User: The target is a DUF3263 domain-containing protein from Acidimicrobiaceae bacterium.

Target sequence: MGRLTGHTRCVALSKMEMSLIEFERTWWADDQPKDSAIADQFSLTTAEYYEQLHALIDSDEALEHDPLVVRRLRRMRDRRRRERFGEIADSSGS

Starting nanobody, numbered sequentially: QVKLEESGGGLVQAGGSLRLSCAASGRISSTDPMGWFRQTPGKERELVAAIIIGTGITHYADSVKGRFTISRDNAKSTVYLQMNSLKPEDTAVYYCAAVIGMRGDRYWGPGTQVTVSS

In silico complex, binder last:
Amino acid sequence: MGRLTGHTRCVALSKMEMSLIEFERTWWADDQPKDSAIADQFSLTTAEYYEQLHALIDSDEALEHDPLVVRRLRRMRDRRRRERFGEIADSSGS
Amino acid sequence: QVKLEESGGGLVQAGGSLRLSCAASGRISSTDPMGWFRQTPGKERELVAAIIIGTGITHYADSVKGRFTISRDNAKSTVYLQMNSLKPEDTAVYYCAAVIGMRGDRYWGPGTQVTVSS
Repeated sequence: MGRLTGHTRCVALSKMEMSLIEFERTWWADDQPKDSAIADQFSLTTAEYYEQLHALIDSDEALEHDPLVVRRLRRMRDRRRRERFGEIADSSGS
Repeated sequence: QVKLEESGGGLVQAGGSLRLSCAASGRISSTDPMGWFRQTPGKERELVAAIIIGTGITHYADSVKGRFTISRDNAKSTVYLQMNSLKPEDTAVYYCAAVIGMRGDRYWGPGTQVTVSS
């Protein structure tokens, strides 16, 4: 009951977090390389961006905000992890 | 590897219609965006239309809204651009594009010429 005071900041996505989701929804519509667009819009390095994005898409708040984009991003992340894992296993055999 | 192959370009009179097709070979997920860009000599390539199949998200350039429709055949890895009410300003090389994965590796087809005569 009193623990629900987290509703103030932790319940809602920040403006930055909403901007990350909106960027992921629309970036592919431009002919600009993604890394360049990230630097231009967020002033983040690629590594900083993906650290924040990966944490964001695991949150329930992000899923509620844009379930289609968030589920798409989760699927892309899971596919990349499987590909990297399988590639490492094959290489160790050679 | 993803390979993209366009077809359906050609010469058409103003007011006419064309349907472009883009066949993808290789692994493309329903979450990977596909679409069409176009380029005239001396200008930058510009988006025409794009679609993400699994979400139904589409995007159109303002200059083609209401005239062009992007779609995909769910049974095939093929994306279509129906181009109606064509204008001479639509004359360009049309390129199919796909964006693969979260990092957004972009692949292009070789392009197909569309020429609209007045």

Expert: Every structure and effect on binding here comes from computational prediction rather than measurement.

User: The first step pairs S30Q and A50L in the binder. S30 in CDR1 grazes target R75, and A50 in CDR2 rests against target W28. Worth it?

Expert: Probably not; binding is predicted to fall, with no reliable pose. Leucine may crowd W28, though either edit could be responsible. The starting design remains the reference.

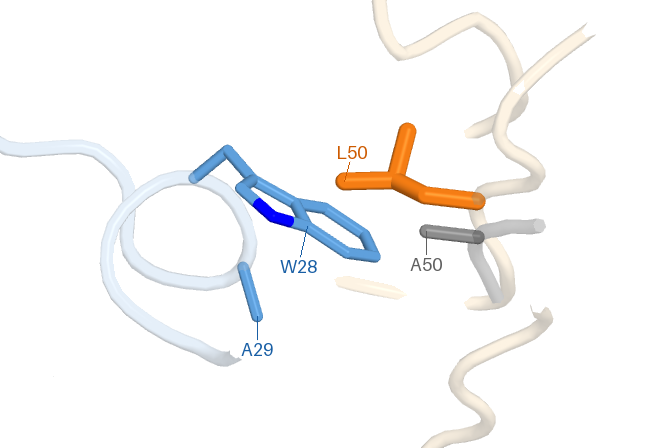
A50L near target W28 and A29, with the old side chain gray, the new one orange and target residues blue. Throughout, dashed lines are the polar contacts of just the one model drawn; only those that persist from model to model count as bonds in the text.

User: Does V99T push affinity up or down? Binder V99 in CDR3 touches target W27 and W28.

Expert: Up, by a large predicted margin. T99 keeps only W27, while binder T31 gains a backbone hydrogen bond to target R72 and contact with M76, and binder H59 meets target W28. Threonine has valine's shape but is more polar, which may let the loops settle differently. This becomes the reference.

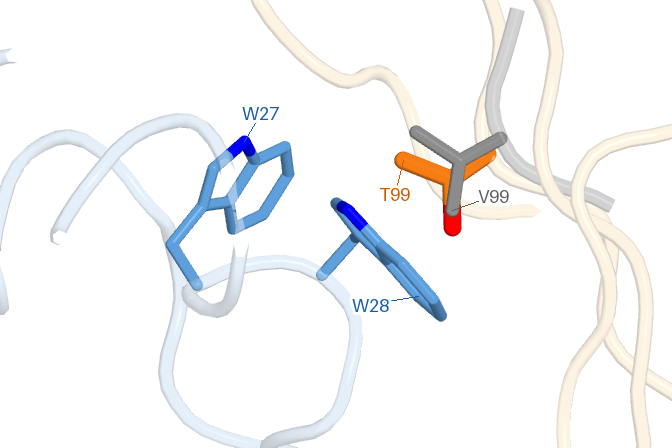
V99T beside target W27 and W28.

User: With T99 against target W27, does T99L make the binder stick better?

Expert: No, predicted binding is much worse, and no dependable pose emerges. Leucine is longer and lacks the hydroxyl, so it may fit poorly beside W27.

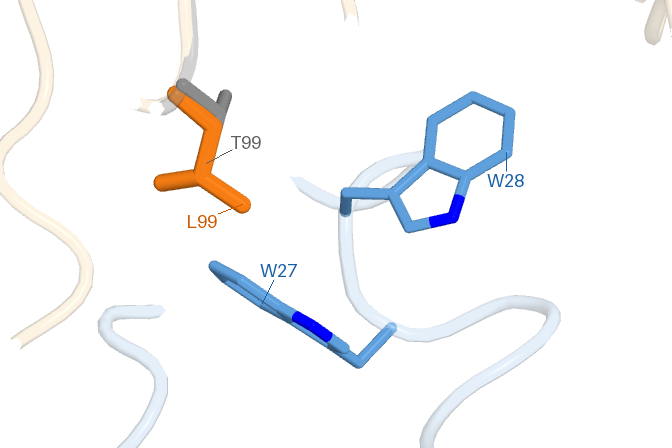
T99L overlaid on the earlier pose, with target W27 and W28.

User: How about P33L with R103L? Binder P33 in CDR1 touches target W28, and R103 in CDR3 touches target Y50.

Expert: Probably not worthwhile; a steep fall in binding is predicted. The placement becomes uncertain. Losing proline's rigidity or arginine's charge could matter, but this step cannot separate them.

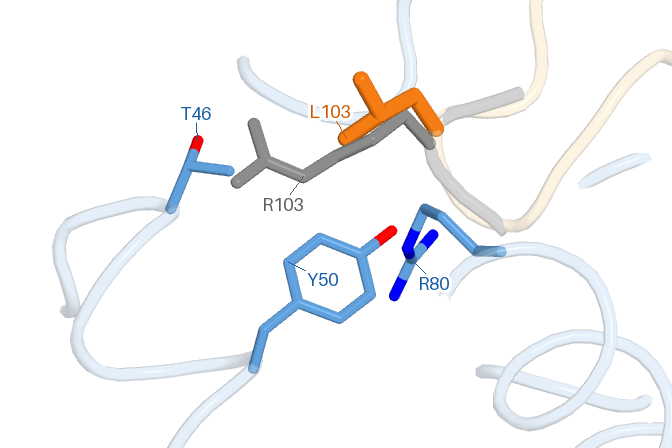
R103L near target T46, Y50 and R80.

User: Binder I52 in CDR2 lies against target W28 and R72. Which way does I52K move affinity?

Expert: Sharply down in the prediction, with no convincing pose. Lysine plausibly spoils the nonpolar packing and brings a positive charge close to R72.

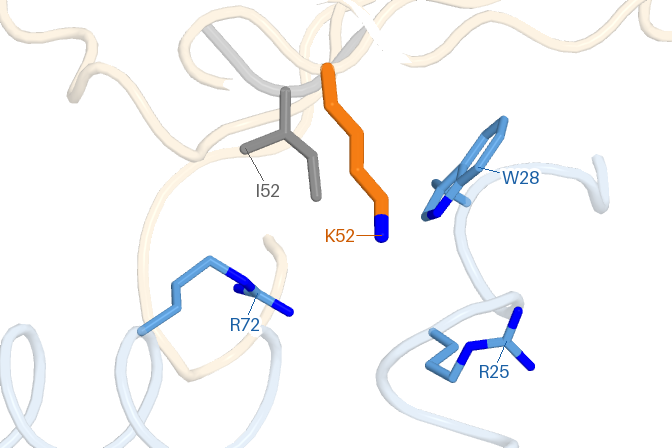
I52K among target R25, W28 and R72.

User: Does M102Q help? Binder M102 in CDR3 makes backbone hydrogen bonds to target K34 and Y50, and nestles among Y50, L53, H54, L73, M76 and R77.

Expert: No, modelled binding is far weaker, and the pose is unresolved. Glutamine is about as long as methionine, but its polar amide probably suits this largely hydrophobic pocket poorly.

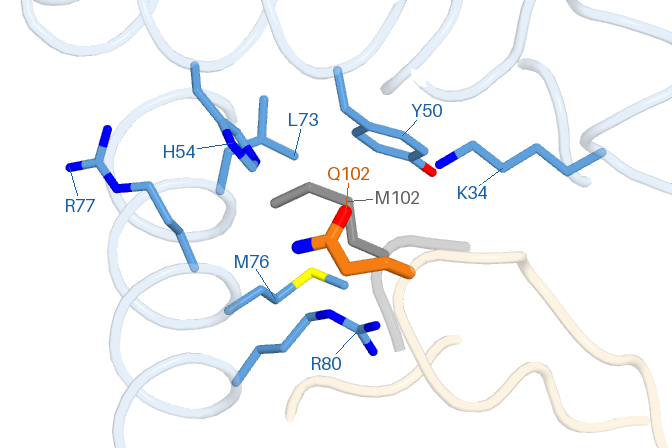
M102Q amid target K34, Y50, H54, L73, M76, R77 and R80.

User: Is D32E plus P33L worth trying? In the reference, binder D32 only brushes target M76, and P33 touches target W28.

Expert: Probably not; binding is predicted to drop heavily, leaving no trustworthy pose. Both P33L variants fare badly, which casts suspicion on leucine, but it never appears alone.

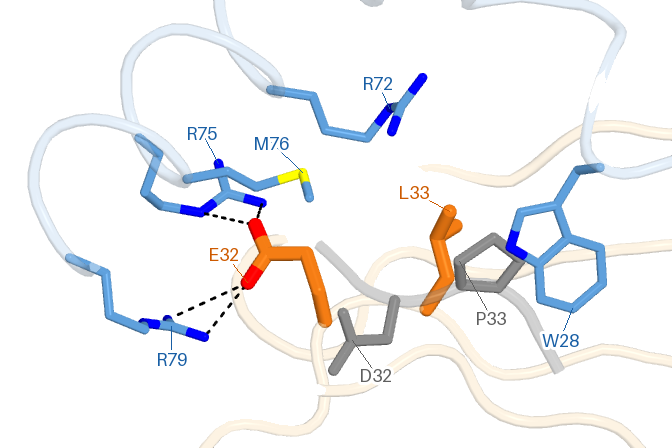
D32E and P33L near target W28, R72, R75, M76 and R79.

User: Up or down for I52L with I57G? Binder I52 contacts target W28 and R72, while binder I57 skims target L68.

Expert: Far down, by the prediction, with no settled placement. Leucine branches differently and glycine adds flexibility, so either might disturb CDR2.

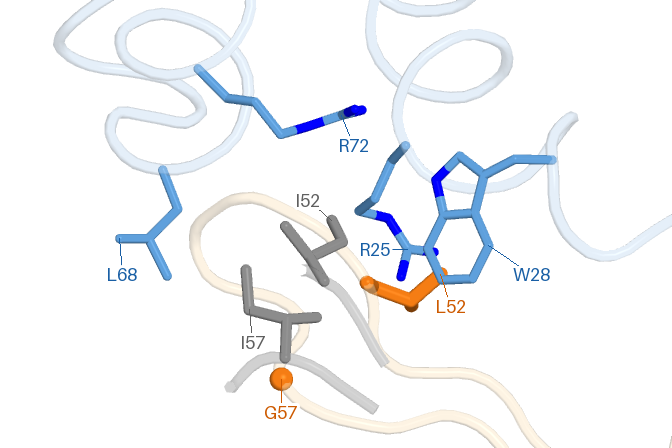
I52L and I57G overlaid on the earlier pose, with target R25, W28, L68 and R72.

User: Binder R103 leans on target Y50. Does R103M improve things?

Expert: No, binding is expected to be much poorer, and no reliable pose appears. Methionine keeps a long chain, so arginine's charged tip may matter, although the contacts do not show why.

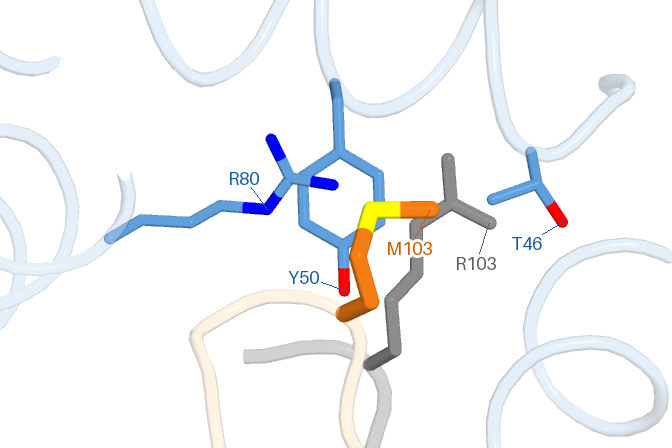
R103M beside target T46, Y50 and R80.

User: Consider T31H with H59W. Binder T31 has a backbone hydrogen bond to target R72 and touches R72, R75 and M76; binder H59 meets target W28 and A29. Worthwhile?

Expert: Probably not; a large loss of binding is predicted, with the pose in doubt. Both edits add bulk at existing contacts, so either could cause crowding.

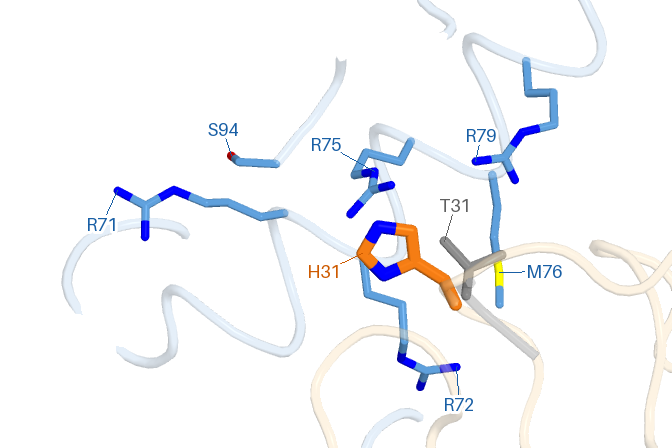
T31H overlaid on the earlier pose, with target R71, R72, R75, M76, R79 and S94.

User: Where does R103L alone take affinity, given the arginine's contact with target Y50?

Expert: A long way down in the model, again without a credible pose. This edit could account for the earlier result with P33L by itself. As with methionine, hydrophobicity seems no substitute for arginine.

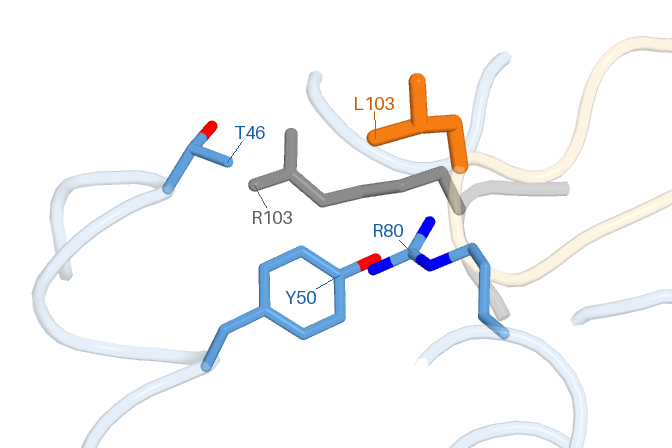
R103L overlaid on the earlier pose, with target T46, Y50 and R80.

User: Do P33M and M102L tighten binding? Binder P33 sits on target W28, and M102 fills the pocket between target Y50 and M76.

Expert: No, predicted binding is far worse, and the placement is unclear. Both replacements are hydrophobic, so shape or loop flexibility may be the problem, at either position.

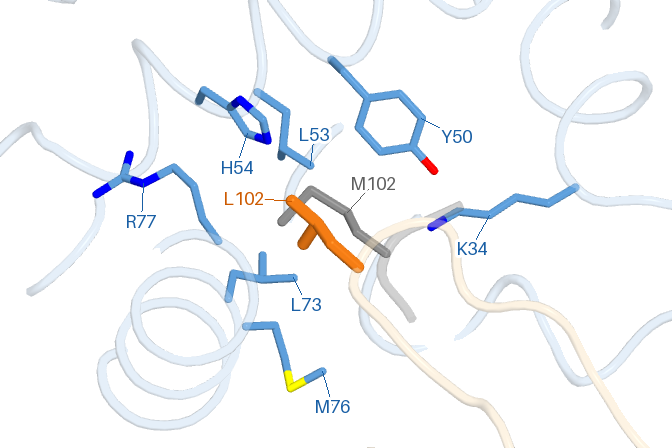
M102L amid target K34, Y50, L53, H54, L73, M76 and R77.

User: Is T99S worth making, where the binder's threonine touches target W27?

Expert: Probably not; binding is predicted to fall sharply. S99 still touches W27, and binder R106 gains packing on target W28, but binder F37 loses target D31. Considering valine, leucine and serine together, this position seems to need both threonine's branched shape and its hydroxyl.

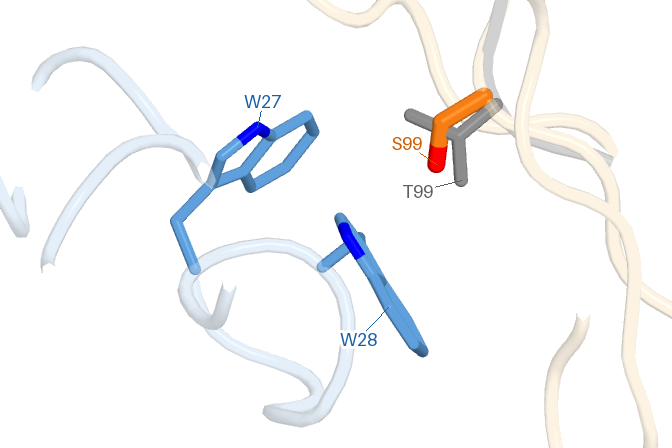
T99S beside target W27 and W28.

User: Binder G101 in CDR3 makes only glancing contact with target M76. Does G101E raise or lower affinity?

Expert: It lowers predicted affinity greatly, and no firm pose results. There may be no room for a side chain, or the loop may need glycine's backbone freedom.

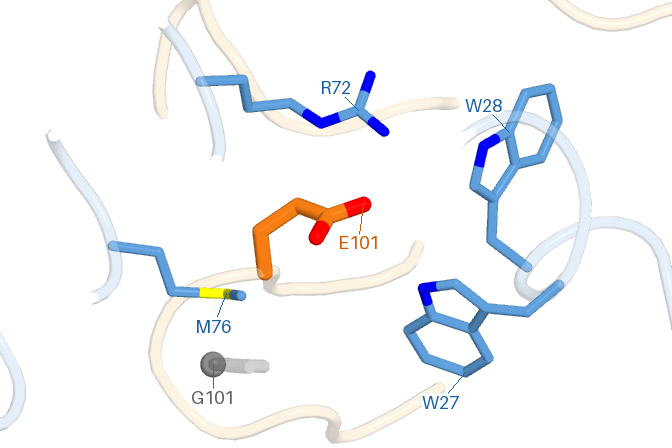
G101E near target W27, W28, R72 and M76.

User: Does the binder hold better with P33I and M102I? P33 touches target W28, and M102 occupies the pocket by target Y50.

Expert: Yes, predicted binding improves. I33 keeps W28 and adds target R72. I102 retains the backbone hydrogen bonds to target K34 and Y50 and packs against L73, M76 and R77, but gives up packing with Y50, L53 and H54. Binder R45 reaches target D31, while binder I52 leaves W28. Isoleucine's branching near the backbone may steady the loops, though neither edit can take sole credit. This is the new reference.

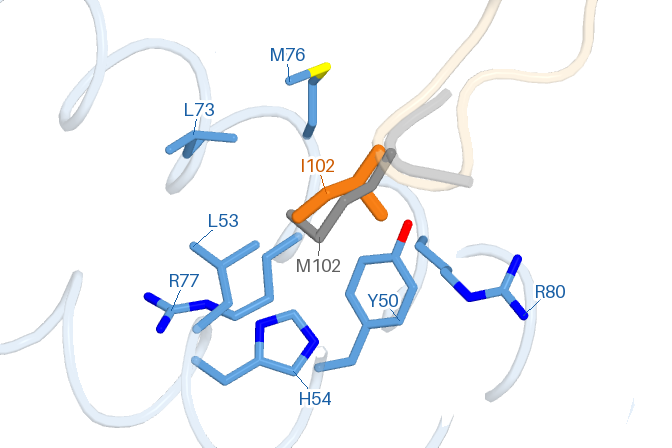
M102I among target Y50, L53, H54, L73, M76, R77 and R80.

User: What about S29V with D32Y? Binder S29 now hydrogen-bonds to target R79 and rests against it, and D32 forms a salt bridge with it. Worth it?

Expert: Probably not; a major drop in binding is predicted, with no dependable pose. Removing both polar partners of R79 is a likely cause, but their shares are unknown.

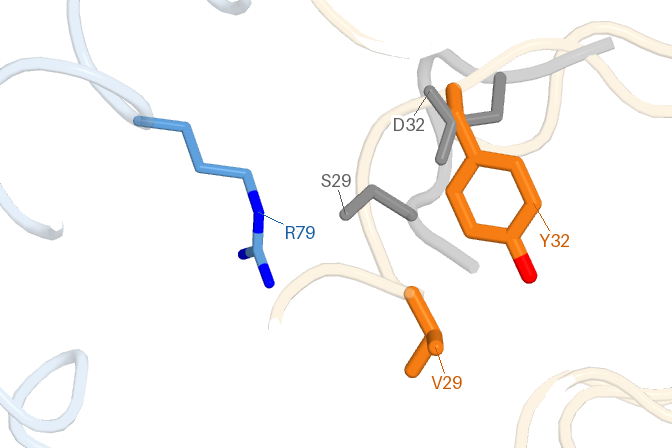
S29V and D32Y beside target R79.

User: Up or down with I100E and I102F? Binder I100 grazes target R79, and I102 lies against target L73, M76 and R77.

Expert: Down, the prediction says. E100 finds no lasting partner. F102 adds packing with target Y50, L53, H54 and I57, but loses the backbone hydrogen bonds. In CDR1, S29 switches to a backbone hydrogen bond with R79, and D32 gains a salt bridge to target R72 as T31 loses its hold there. The lost bonds may outweigh the fuller pocket, though E100 could also contribute.

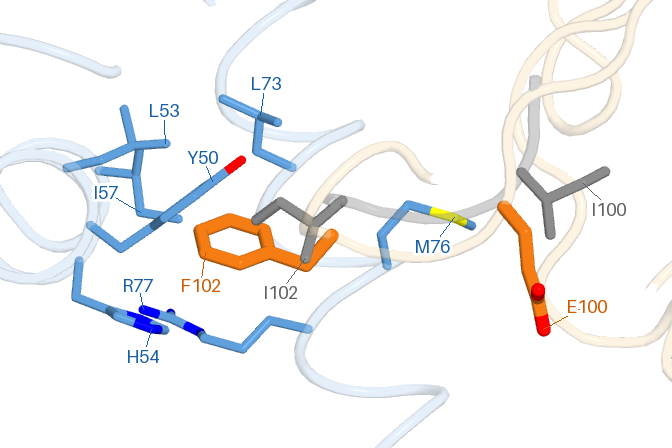
I102F and I100E, with target Y50, L53, H54, I57, L73, M76 and R77.

User: Do D32S and I102F strengthen binding? Binder D32 pairs with target R79, and I102's backbone bonds to target K34 and Y50.

Expert: No, modelled binding weakens. S32 loses the salt bridge and makes no stable contact. F102 again fills the pocket, also reaching target R80, but lacks the backbone bonds. Binder R106 gains packing on target W28. The ring may displace the loop, although phenylalanine is never tried alone.

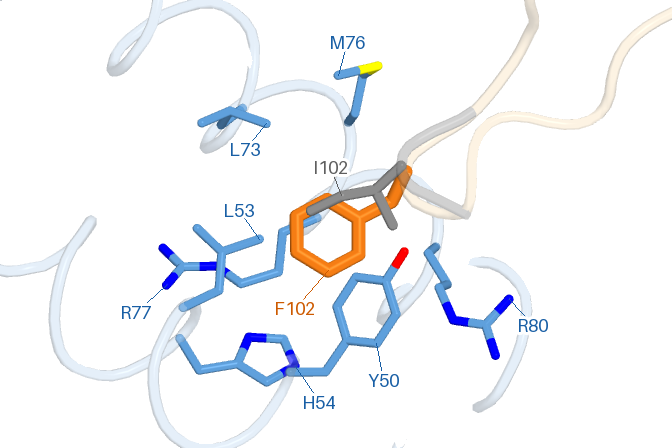
I102F among target Y50, L53, H54, L73, M76, R77 and R80.

User: Which design comes out best?

Expert: The one carrying P33I, V99T and M102I. Its predicted binding is far better than the starting design's, with moderate confidence in the interface.

Final sequence: QVKLEESGGGLVQAGGSLRLSCAASGRISSTDIMGWFRQTPGKERELVAAIIIGTGITHYADSVKGRFTISRDNAKSTVYLQMNSLKPEDTAVYYCAATIGIRGDRYWGPGTQVTVSS

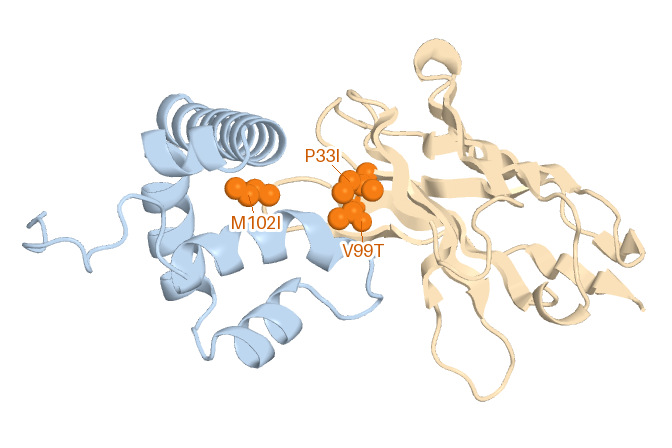
The final complex, target pale blue and binder pale orange, with side chains that differ from the start as orange spheres.

User: So what does this target want from a binder?

Expert: The predictions favor closely fitted packing around target W27, W28 and R72: threonine at binder 99, isoleucine at 52, and isoleucine at 33, introduced together with I102. Binder A50 and H59 also cover W28. The pocket by target L73 and M76 suits a hydrophobic residue at 102 that preserves the backbone bonds to K34 and Y50, with G101 and R103 kept alongside.

The target's arginine-rich helix is met by polar and acidic CDR1 residues: binder T31 at R72, and S29 and D32 at R79. Binder R106 bonds to the backbone of target W28 and D30, while framework F37, R45, L47 and W108 cover target A29 to D31.

The predictions argue against lysine at binder 52, a larger or smaller residue at 99, glutamate at 101, glutamine at 102 and hydrophobic replacements at 103. Paired edits also suggest caution about adding bulk at 31, 50 or 59, removing the partners of target R79, or trading backbone hydrogen bonds for a fuller pocket.